How does a helical binder hold a surface where small, nonpolar side chains lie among charged ones? The site on the quinol monooxygenase YgiN from Microbacteriaceae mixes alanines with arginines and glutamates, and it includes a strand whose backbone offers hydrogen bonds. A partner must reconcile packing, charge and polar geometry. None of the binders below has been made or assayed, so all structures and binding effects are predictions.

Target sequence: MTVSTLARYECEPGDRETVLALLEPARAATIQEEGCLYFHLLLPREAPDHIFLIEGWRSAEDLAAHRTAPHFTEIILGTIARRVRNRSVEICEELASPAPAGSGSSSHHQLRSTAL

Starting 75-residue minibinder: MTEEEKKAYREKFLKLYLKAEAIFDGILRVLNNMLKDNPDLSKKEREKIKDIIYDVKMAYSKVSGIYVKIMKFLR

Here is the predicted structure of the unmutated complex.
């Protein structure tokens, strides 16, 4: 079953661009993981110090494997976790979506949040 | 073990891992709320809480790795 995560990072004033720069290599490595369905960074229009992170994972096992990956535990997430003021995460089961009209068969890149 | 027995164990360990996941998420949520809800904490106190958060995340990573190993064994 697809697992989604929705995270919100609250950065120090003026620090969002730096946190984004740290997140990009982690995103690049994460989207190469077999079970990663999507990894989206979102910038709220009215909250300039916040970043939303939306991830989708093929299974609970794939998300568990992600939590062991060096690009998150040893180098990048450790640094990011100490830089931000606050971080919140919701771990969600993703409801199936109807296919868009006229779309062919394809793998869905569905929204799943990571706790890490 | 038969394929049916392996499947039954995979389902049991999935349920247990999801409970562990909820526990770690809960601990992290309370720790992060402590930072958010207490703006008067000193810099030293804030750094101590962040150190605990890091330790929780590393334990979470270890438990997740154990689950992955179990699932590989039962494949």
């Amino acid at each position: 079953m697809t697992v989604s995560t929705l995270a919100r990072y609250e950065c120090e004033p003026g620090d969002r661009e730096t946190v984004l720069a740290l997140l990009e290599p982690a995103r690049a490595a994460t989207i190469q993981e077999e079970g990663c369905l999507y990894f989206h960074l979102l910038l709220p229009r009215e909250a300039p110090d916040h970043i939303f992170l939306i991830e989708g994972w093929r299974s609970a096992e794939d998300l568990a494997a992600h939590r062991t990956a060096p690009h998150f535990t040893e180098i990048i997430l450790g640094t990011i976790a100490r830089r931000v003021r606050n971080r919140s995460v919701e771990i969600c089961e993703e409801l199936a979506s109807p296919a868009p009209a006229g779309s062919g068969s394809s793998s869905h890149h569905q929204l799943r949040s990571t706790a890490l | 073990m038969t394929e049916e027995e392996k499947k039954a164990y995979r389902e049991k360990f999935l349920k247990l891992y999801l409970k562990a996941e909820a526990i770690f998420d809960g601990i992290l949520r309370v720790l992060n709320n402590m930072l958010k809800d207490n703006p008067d904490l000193s810099k030293k106190e804030r750094e101590k809480i962040k150190d605990i958060i890091y330790d929780v995340k590393m334990a979470y990573s270890k438990v997740s790795g154990i689950y992955v190993k179990i699932m590989k064994f039962l494949r």

The binder presents two helices. Helix 1 runs from target A64 and R67 to the strand at R87 to I91, and helix 2 runs from target R82 back to E61. Each mutant is made from, and compared with, the current lead, initially this starting design.

## Mutant 1: Y67->F

Y67->F, in binder helix 2, leaves predicted affinity about the same. Both rings rest against target E61 and A64, so the tyrosine hydroxyl appears to add little. The substitution is not kept.

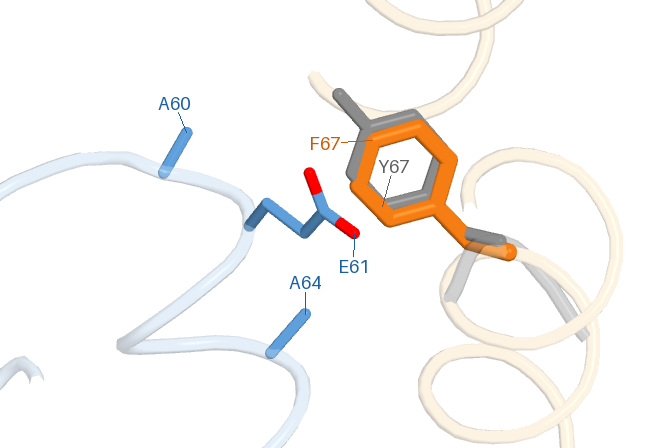
Binder Y67->F with the old side chain in gray, the new one in orange, and target A60, E61 and A64 in blue. Throughout, dashed lines are the polar contacts of just the one model drawn; some don't hold up in repeat predictions, and the text doesn't count them.

## Mutant 2: N32->W/E47->F

N32->W/E47->F gives a large predicted gain and becomes the current lead. In binder helix 1, N32 hydrogen-bonds to the backbone of target R87. Tryptophan instead spreads across target A81, V84, N86 and R87 and makes a backbone hydrogen bond to N86. Binder position 47, in helix 2, only grazes target R82 before and after. The broad indole ring is the likelier source of the gain, although this pair cannot separate the two effects.

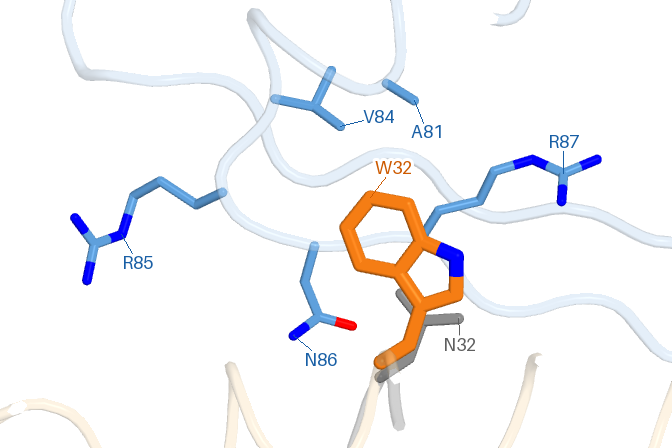
Binder N32->W beside target A81 and V84 to R87.

## Mutant 3: W32->Y

With W32->Y, computed binding goes down sharply. Tyrosine still lies against target N86 and R87, but loses A81, V84 and the backbone hydrogen bond. Aromatic character alone seems insufficient without the reach of the fused rings. The binder keeps W32.

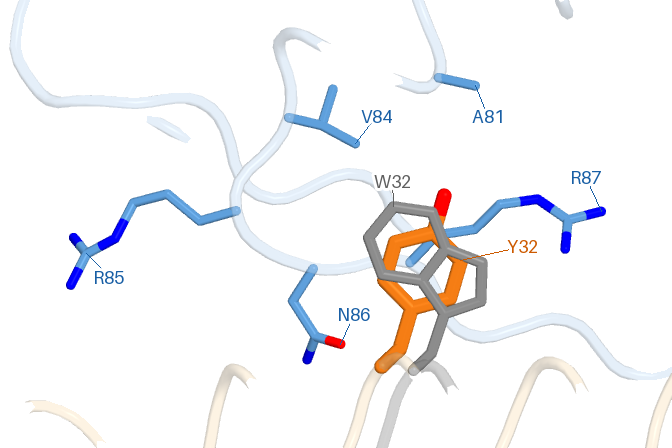
Binder W32->Y beside target A81 and V84 to R87.

## Mutant 4: D40->N

The predicted effect of D40->N is neutral. This binder loop position has no lasting contact with the target in either form, so removing its charge plausibly matters little. The current lead stands.

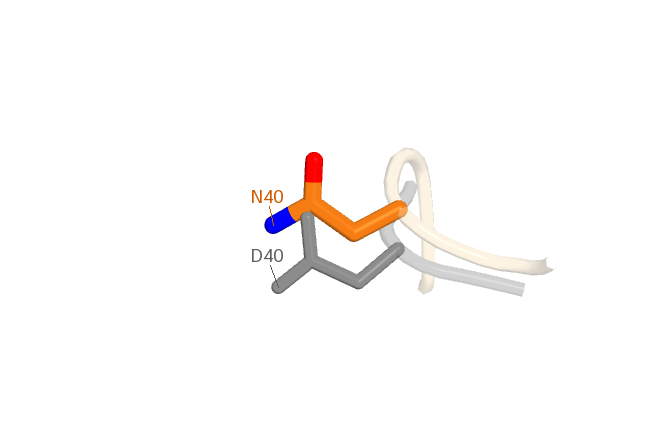
Binder D40->N, with no target residue near enough to draw.

## Mutant 5: K36->I/G65->R/Y67->R

K36->I/G65->R/Y67->R produces a large predicted loss and is discarded. In the current lead, binder K36 and G65 brush target N86 and T68 respectively, while binder Y67 covers target E61 and A64. The mutant cannot be placed reliably, so its contacts offer no explanation. Crowding where glycine sat and loss of the ring are both possibilities.

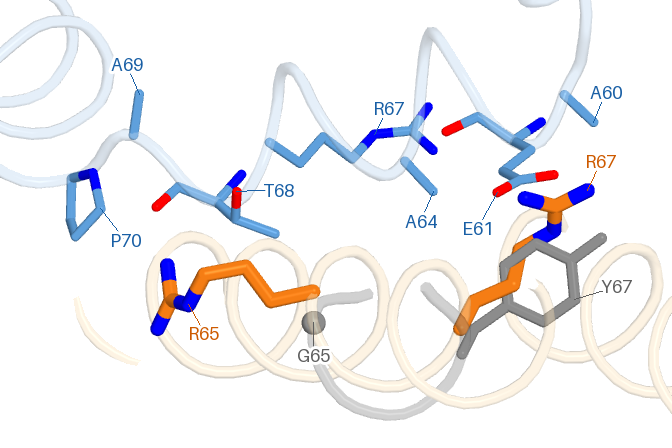
Binder Y67->R and G65->R, laid onto the earlier design's pose, near target E61, A64, R67 and T68.

## Mutant 6: D25->E/L35->Q/K50->W

Computed binding holds roughly level with D25->E/L35->Q/K50->W. Binder E25 keeps the contact with target I91 and adds a salt bridge to R67, while binder Q35 gives up a faint contact with the strand. Binder W50 still leans on target R82, but hydrogen-bonds to the backbone of A81 rather than R82 and V84. Elsewhere, binder W32 gains packing with target R85 but loses its bond to N86, and binder D51 loses its salt bridge to target R82. These changes may cancel, and none is carried forward.

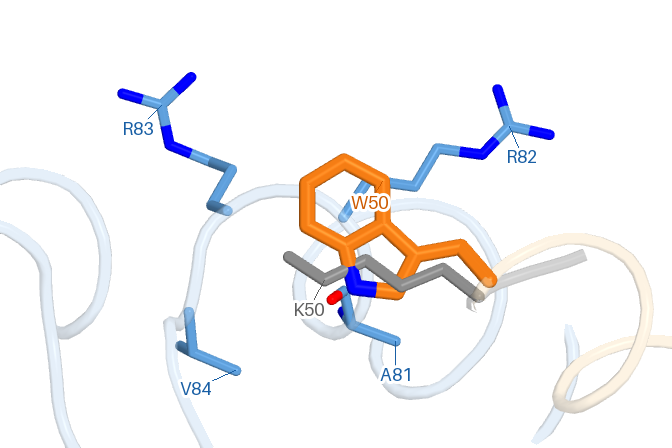
Binder K50->W next to target A81, R82, R83 and V84.

## Mutant 7: W32->E

Predicted affinity falls with W32->E, so tryptophan stays. Glutamate hydrogen-bonds to target N86 and the R87 backbone and lies against R87, but leaves A81 and V84 uncovered. Binder K50 also loses its bond to the target R82 backbone. Added polar contacts apparently do not repay the lost packing.

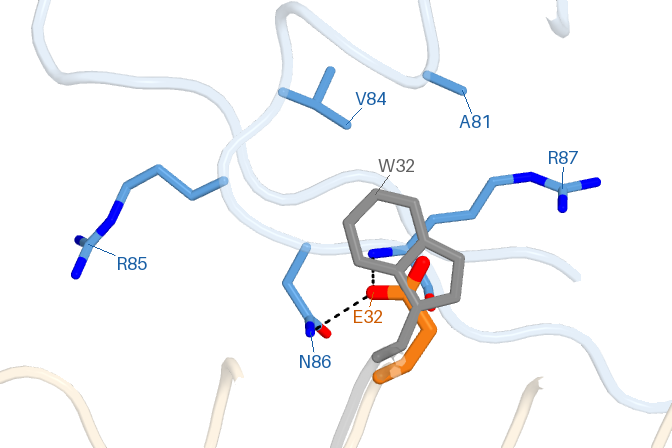
Binder W32->E beside target A81 and V84 to R87.

## Mutant 8: Y17->M/R75->F

The modelled interaction gets much weaker with Y17->M/R75->F, and the pair is dropped. Binder Y17, in helix 1, rests on target A64 and hydrogen-bonds to R67, whereas methionine merely skims target L77. At the binder's C-terminus, F75 trades a salt bridge with target E61 for packing on A64 and A65. The binder also adopts a different pose, suggesting that one or both original residues help set its orientation.

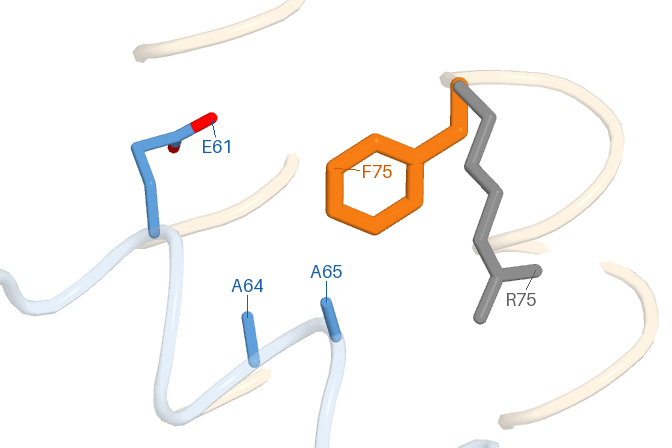
Binder R75->F near target E61, A64 and A65, with the old binder laid onto the new pose.

## Mutant 9: Y67->F

Y67->F, now made in the lead carrying W32 and F47, brings no appreciable predicted change. Contact with target E61 and A64 again survives, supporting the view that the ring does the work. The binder retains Y67.

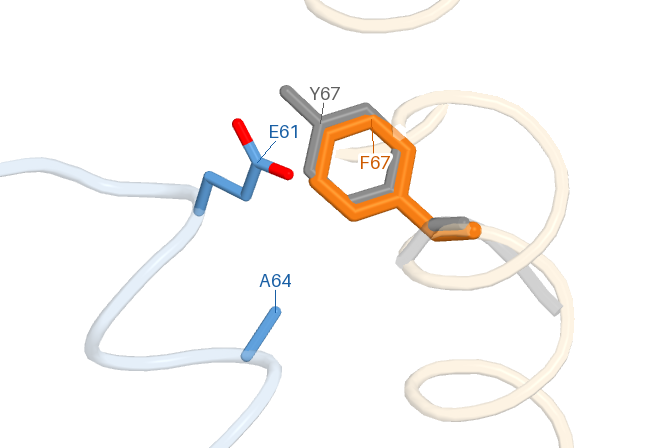
Binder Y67->F against target E61 and A64.

## Mutant 10: W32->Q

W32->Q has a strongly negative predicted effect and is not kept. Glutamine offers only a hydrogen bond to the target R87 backbone in place of the indole's broad coverage. Binder D25 also leaves target I91, and binder K50 loses its packing and hydrogen bond with target R82. Tryptophan may therefore help seat other parts of the interface.

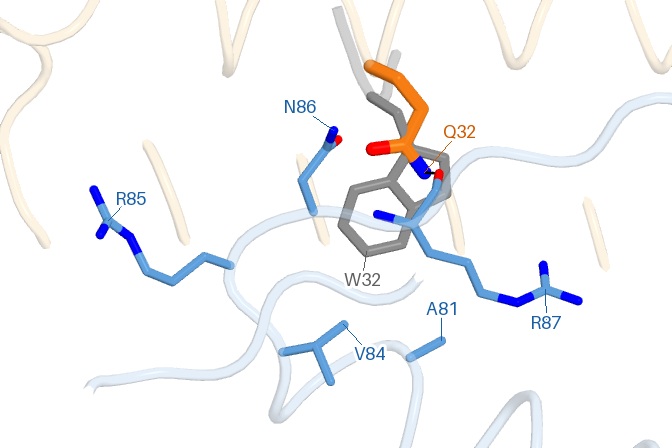
Binder W32->Q beside target A81 and V84 to R87.

## Mutant 11: D25->T/R29->Y/Y60->M

Predicted affinity falls steeply for D25->T/R29->Y/Y60->M, leaving the current lead in place. Beforehand, binder D25 touches target I91, binder R29 bonds to target E90 and the V89 backbone, and binder Y60 both lies against and hydrogen-bonds to target R67. No trustworthy arrangement emerges for the mutant. Lost polar anchors are a reasonable guess, but no single substitution can be blamed.

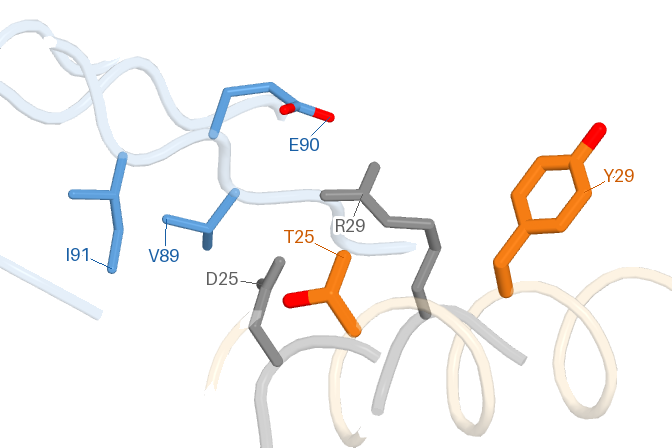
Binder D25->T and R29->Y near target V89, E90 and I91.

## Mutant 12: R29->K/W32->N/K57->E

With R29->K/W32->N/K57->E, computed binding goes up, and all three substitutions enter the current lead. Binder K29 preserves the salt bridge to target E90 but not the bond to the V89 backbone. Binder N32 keeps the backbone hydrogen bond to target N86 while surrendering the indole's packing. In helix 2, binder E57 still touches target L77 and forms a salt bridge with R87, where lysine had put like charges together. Binder Y54 shifts from target G78 to R82.

Turning repulsion into attraction plausibly outweighs the lost contacts, though this mutant does not isolate it. A net gain need not mean that every substitution helps.

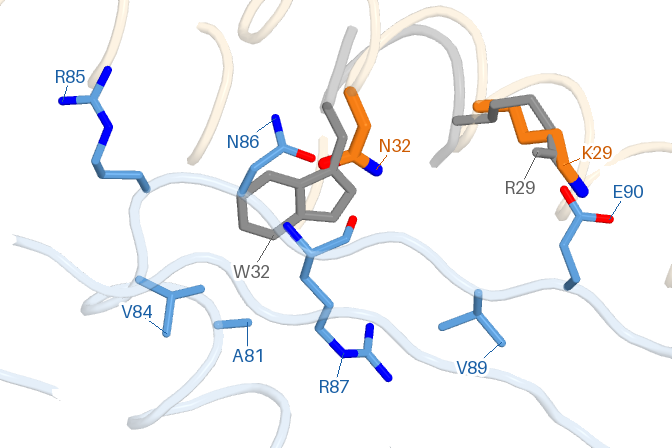
Binder W32->N and R29->K near target A81, V84 to R87, V89 and E90.

## Mutant 13: N32->M/Y54->I/E57->T

N32->M/Y54->I/E57->T brings a large predicted loss and is set aside. In the current lead, binder N32 bonds to target N86, binder Y54 lies across target L77 and R82, and binder E57 pairs with target R87. The mutant lacks both the ring and the negative charge, but its placement is too uncertain to establish a cause.

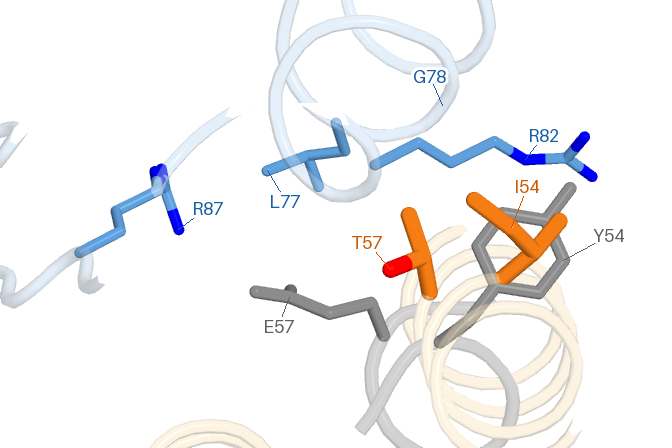
Binder Y54->I and E57->T near target L77, G78, R82 and R87.

## Mutant 14: E57->F

E57->F makes the modelled interaction weaker. Phenylalanine keeps contact with target L77 and adds F72, but cannot form the salt bridge to R87. This single substitution suggests that charge pairing is worth more here than extra nonpolar surface. The binder keeps E57.

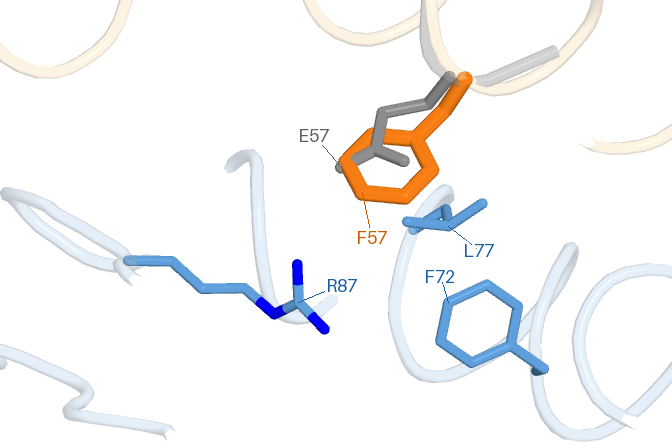
Binder E57->F among target F72, L77 and R87.

## Mutant 15: M58->Y/Y60->Q

For M58->Y/Y60->Q, both in binder helix 2, the predicted effect is negative, and neither is kept. Binder M58 rests on target T73, whereas the stiffer tyrosine finds no stable partner. Binder Q60 stays against target R67 but lacks the hydrogen bond. Either loss could matter, and a new contact between binder S64 and target R67 apparently does not compensate.

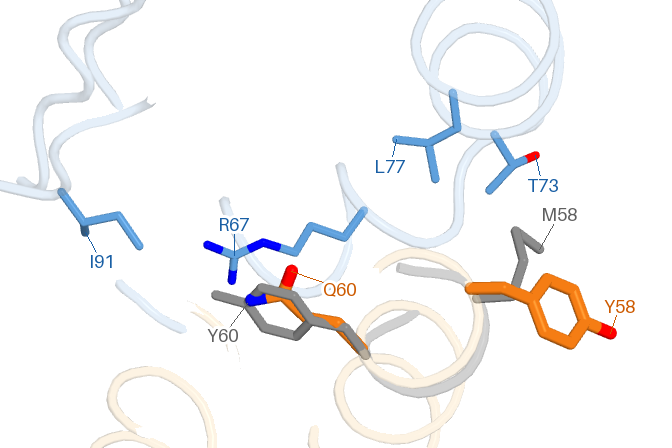
Binder Y60->Q and M58->Y near target R67, T73, L77 and I91.

## Mutant 16: N32->W

Predicted affinity rises with N32->W, which joins K29, F47 and E57 in the current lead. Tryptophan retains the backbone hydrogen bond to target N86 and adds packing over A81, N86 and R87. Binder K29 now bonds to the target V89 backbone, while binder Y54 and M58 gain target G78 and L77 respectively. Here the benefit of tryptophan is isolated, implying that mutant 12 advanced despite its removal.

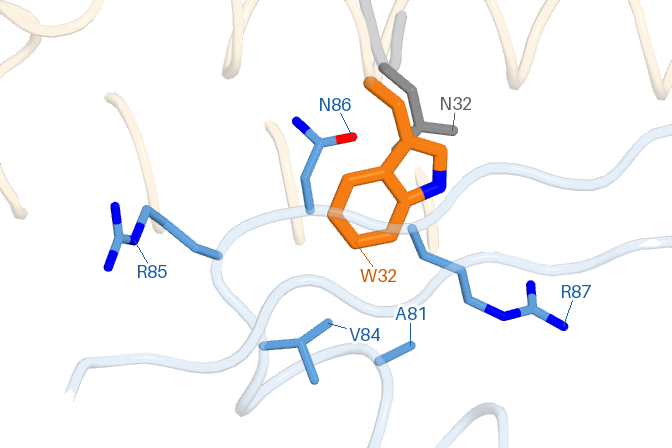
Binder N32->W beside target A81 and V84 to R87.

## Mutant 17: V68->W

V68->W, late in binder helix 2, gives a predicted loss. Valine sits against target A64 and A65, while tryptophan touches only A65. The helices probably approach too closely here for a bulky ring to settle, so a larger side chain buys less contact. Valine stays.

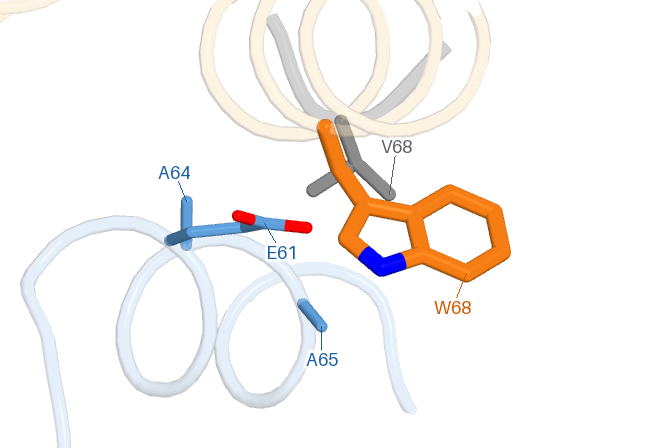
Binder V68->W next to target E61, A64 and A65.

## Mutant 18: E57->A/M58->L/M71->R

Computed binding goes down with E57->A/M58->L/M71->R, and the current lead is unchanged. Binder A57 keeps target L77 but loses the salt bridge to R87, and binder L58 no longer holds target T73 or L77. Binder R71 adds a salt bridge to target E61, while binder Y67 slips off target A64. The new ion pair seems unable to offset the combined losses.

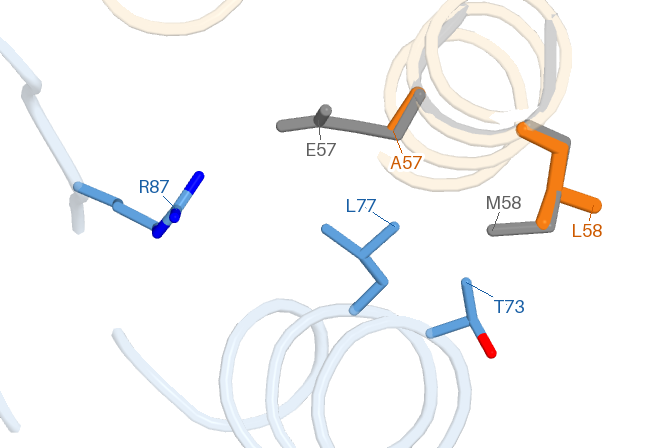
Binder E57->A and M58->L near target T73, L77 and R87.

## Mutant 19: E57->D/M58->V/S61->F

E57->D/M58->V/S61->F weakens the modelled interaction and is not adopted. Binder D57 keeps the charge and the contact with target L77, yet misses R87, probably because it is one methylene shorter. Binder V58 loses target T73 and L77. Binder F61 exchanges a hydrogen bond to the target R67 backbone for packing on R67 and T73. Their separate effects remain unresolved.

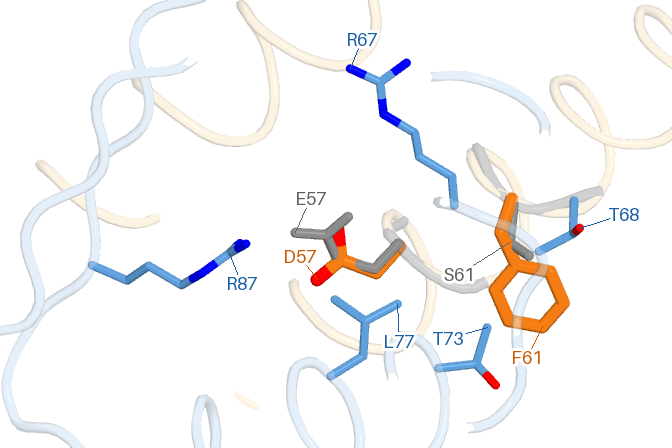
Binder S61->F and E57->D near target R67, T68, T73, L77 and R87.

## What the predictions favor

The best design is mutant 16, which carries R29->K/N32->W/E47->F/K57->E relative to the start. It shows a large predicted gain overall, with a confidently modelled interface.

Final sequence: MTEEEKKAYREKFLKLYLKAEAIFDGILKVLWNMLKDNPDLSKKERFKIKDIIYDVEMAYSKVSGIYVKIMKFLR

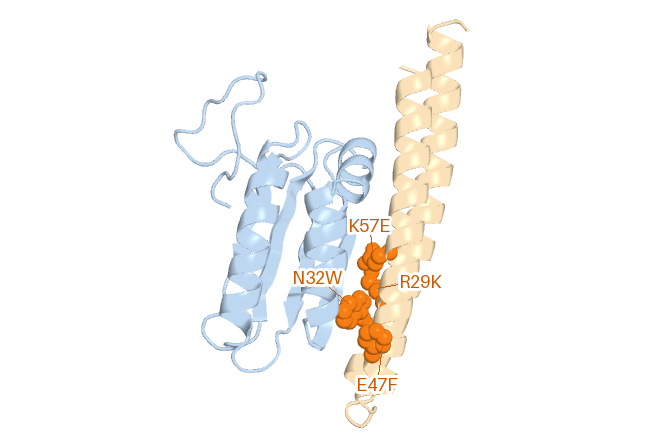
The final complex, with the target pale blue, the binder pale orange, and side chains that differ from the start as orange spheres.

The predictions most clearly favor tryptophan at binder position 32, covering target A81, N86 and R87, and glutamate at binder position 57, long enough to pair with target R87. They also prefer compact valine at binder position 68 over the target's alanines, and accept tyrosine or phenylalanine at binder position 67. Neither K29 nor F47 in the binder has a separately established benefit.

Other preferences are more tentative because they rest on combined substitutions. The modelled interface uses a positive side chain at binder position 29 for target E90, flexible binder M58 for target T73 and L77, and binder tyrosines 17, 54 and 60 for packing around target A64, L77 and R67 respectively. Binder E21, D51 and R75 supply salt bridges to target R67, R82 and E61, though none is tested alone.

The predictions argue against a smaller ring or a polar replacement at binder position 32, against giving up the salt bridge at 57, and against bulk at 68. They favor a broad ring where the target's strand can receive it, a small side chain where the helices meet, and opposite charges that can reach their partners.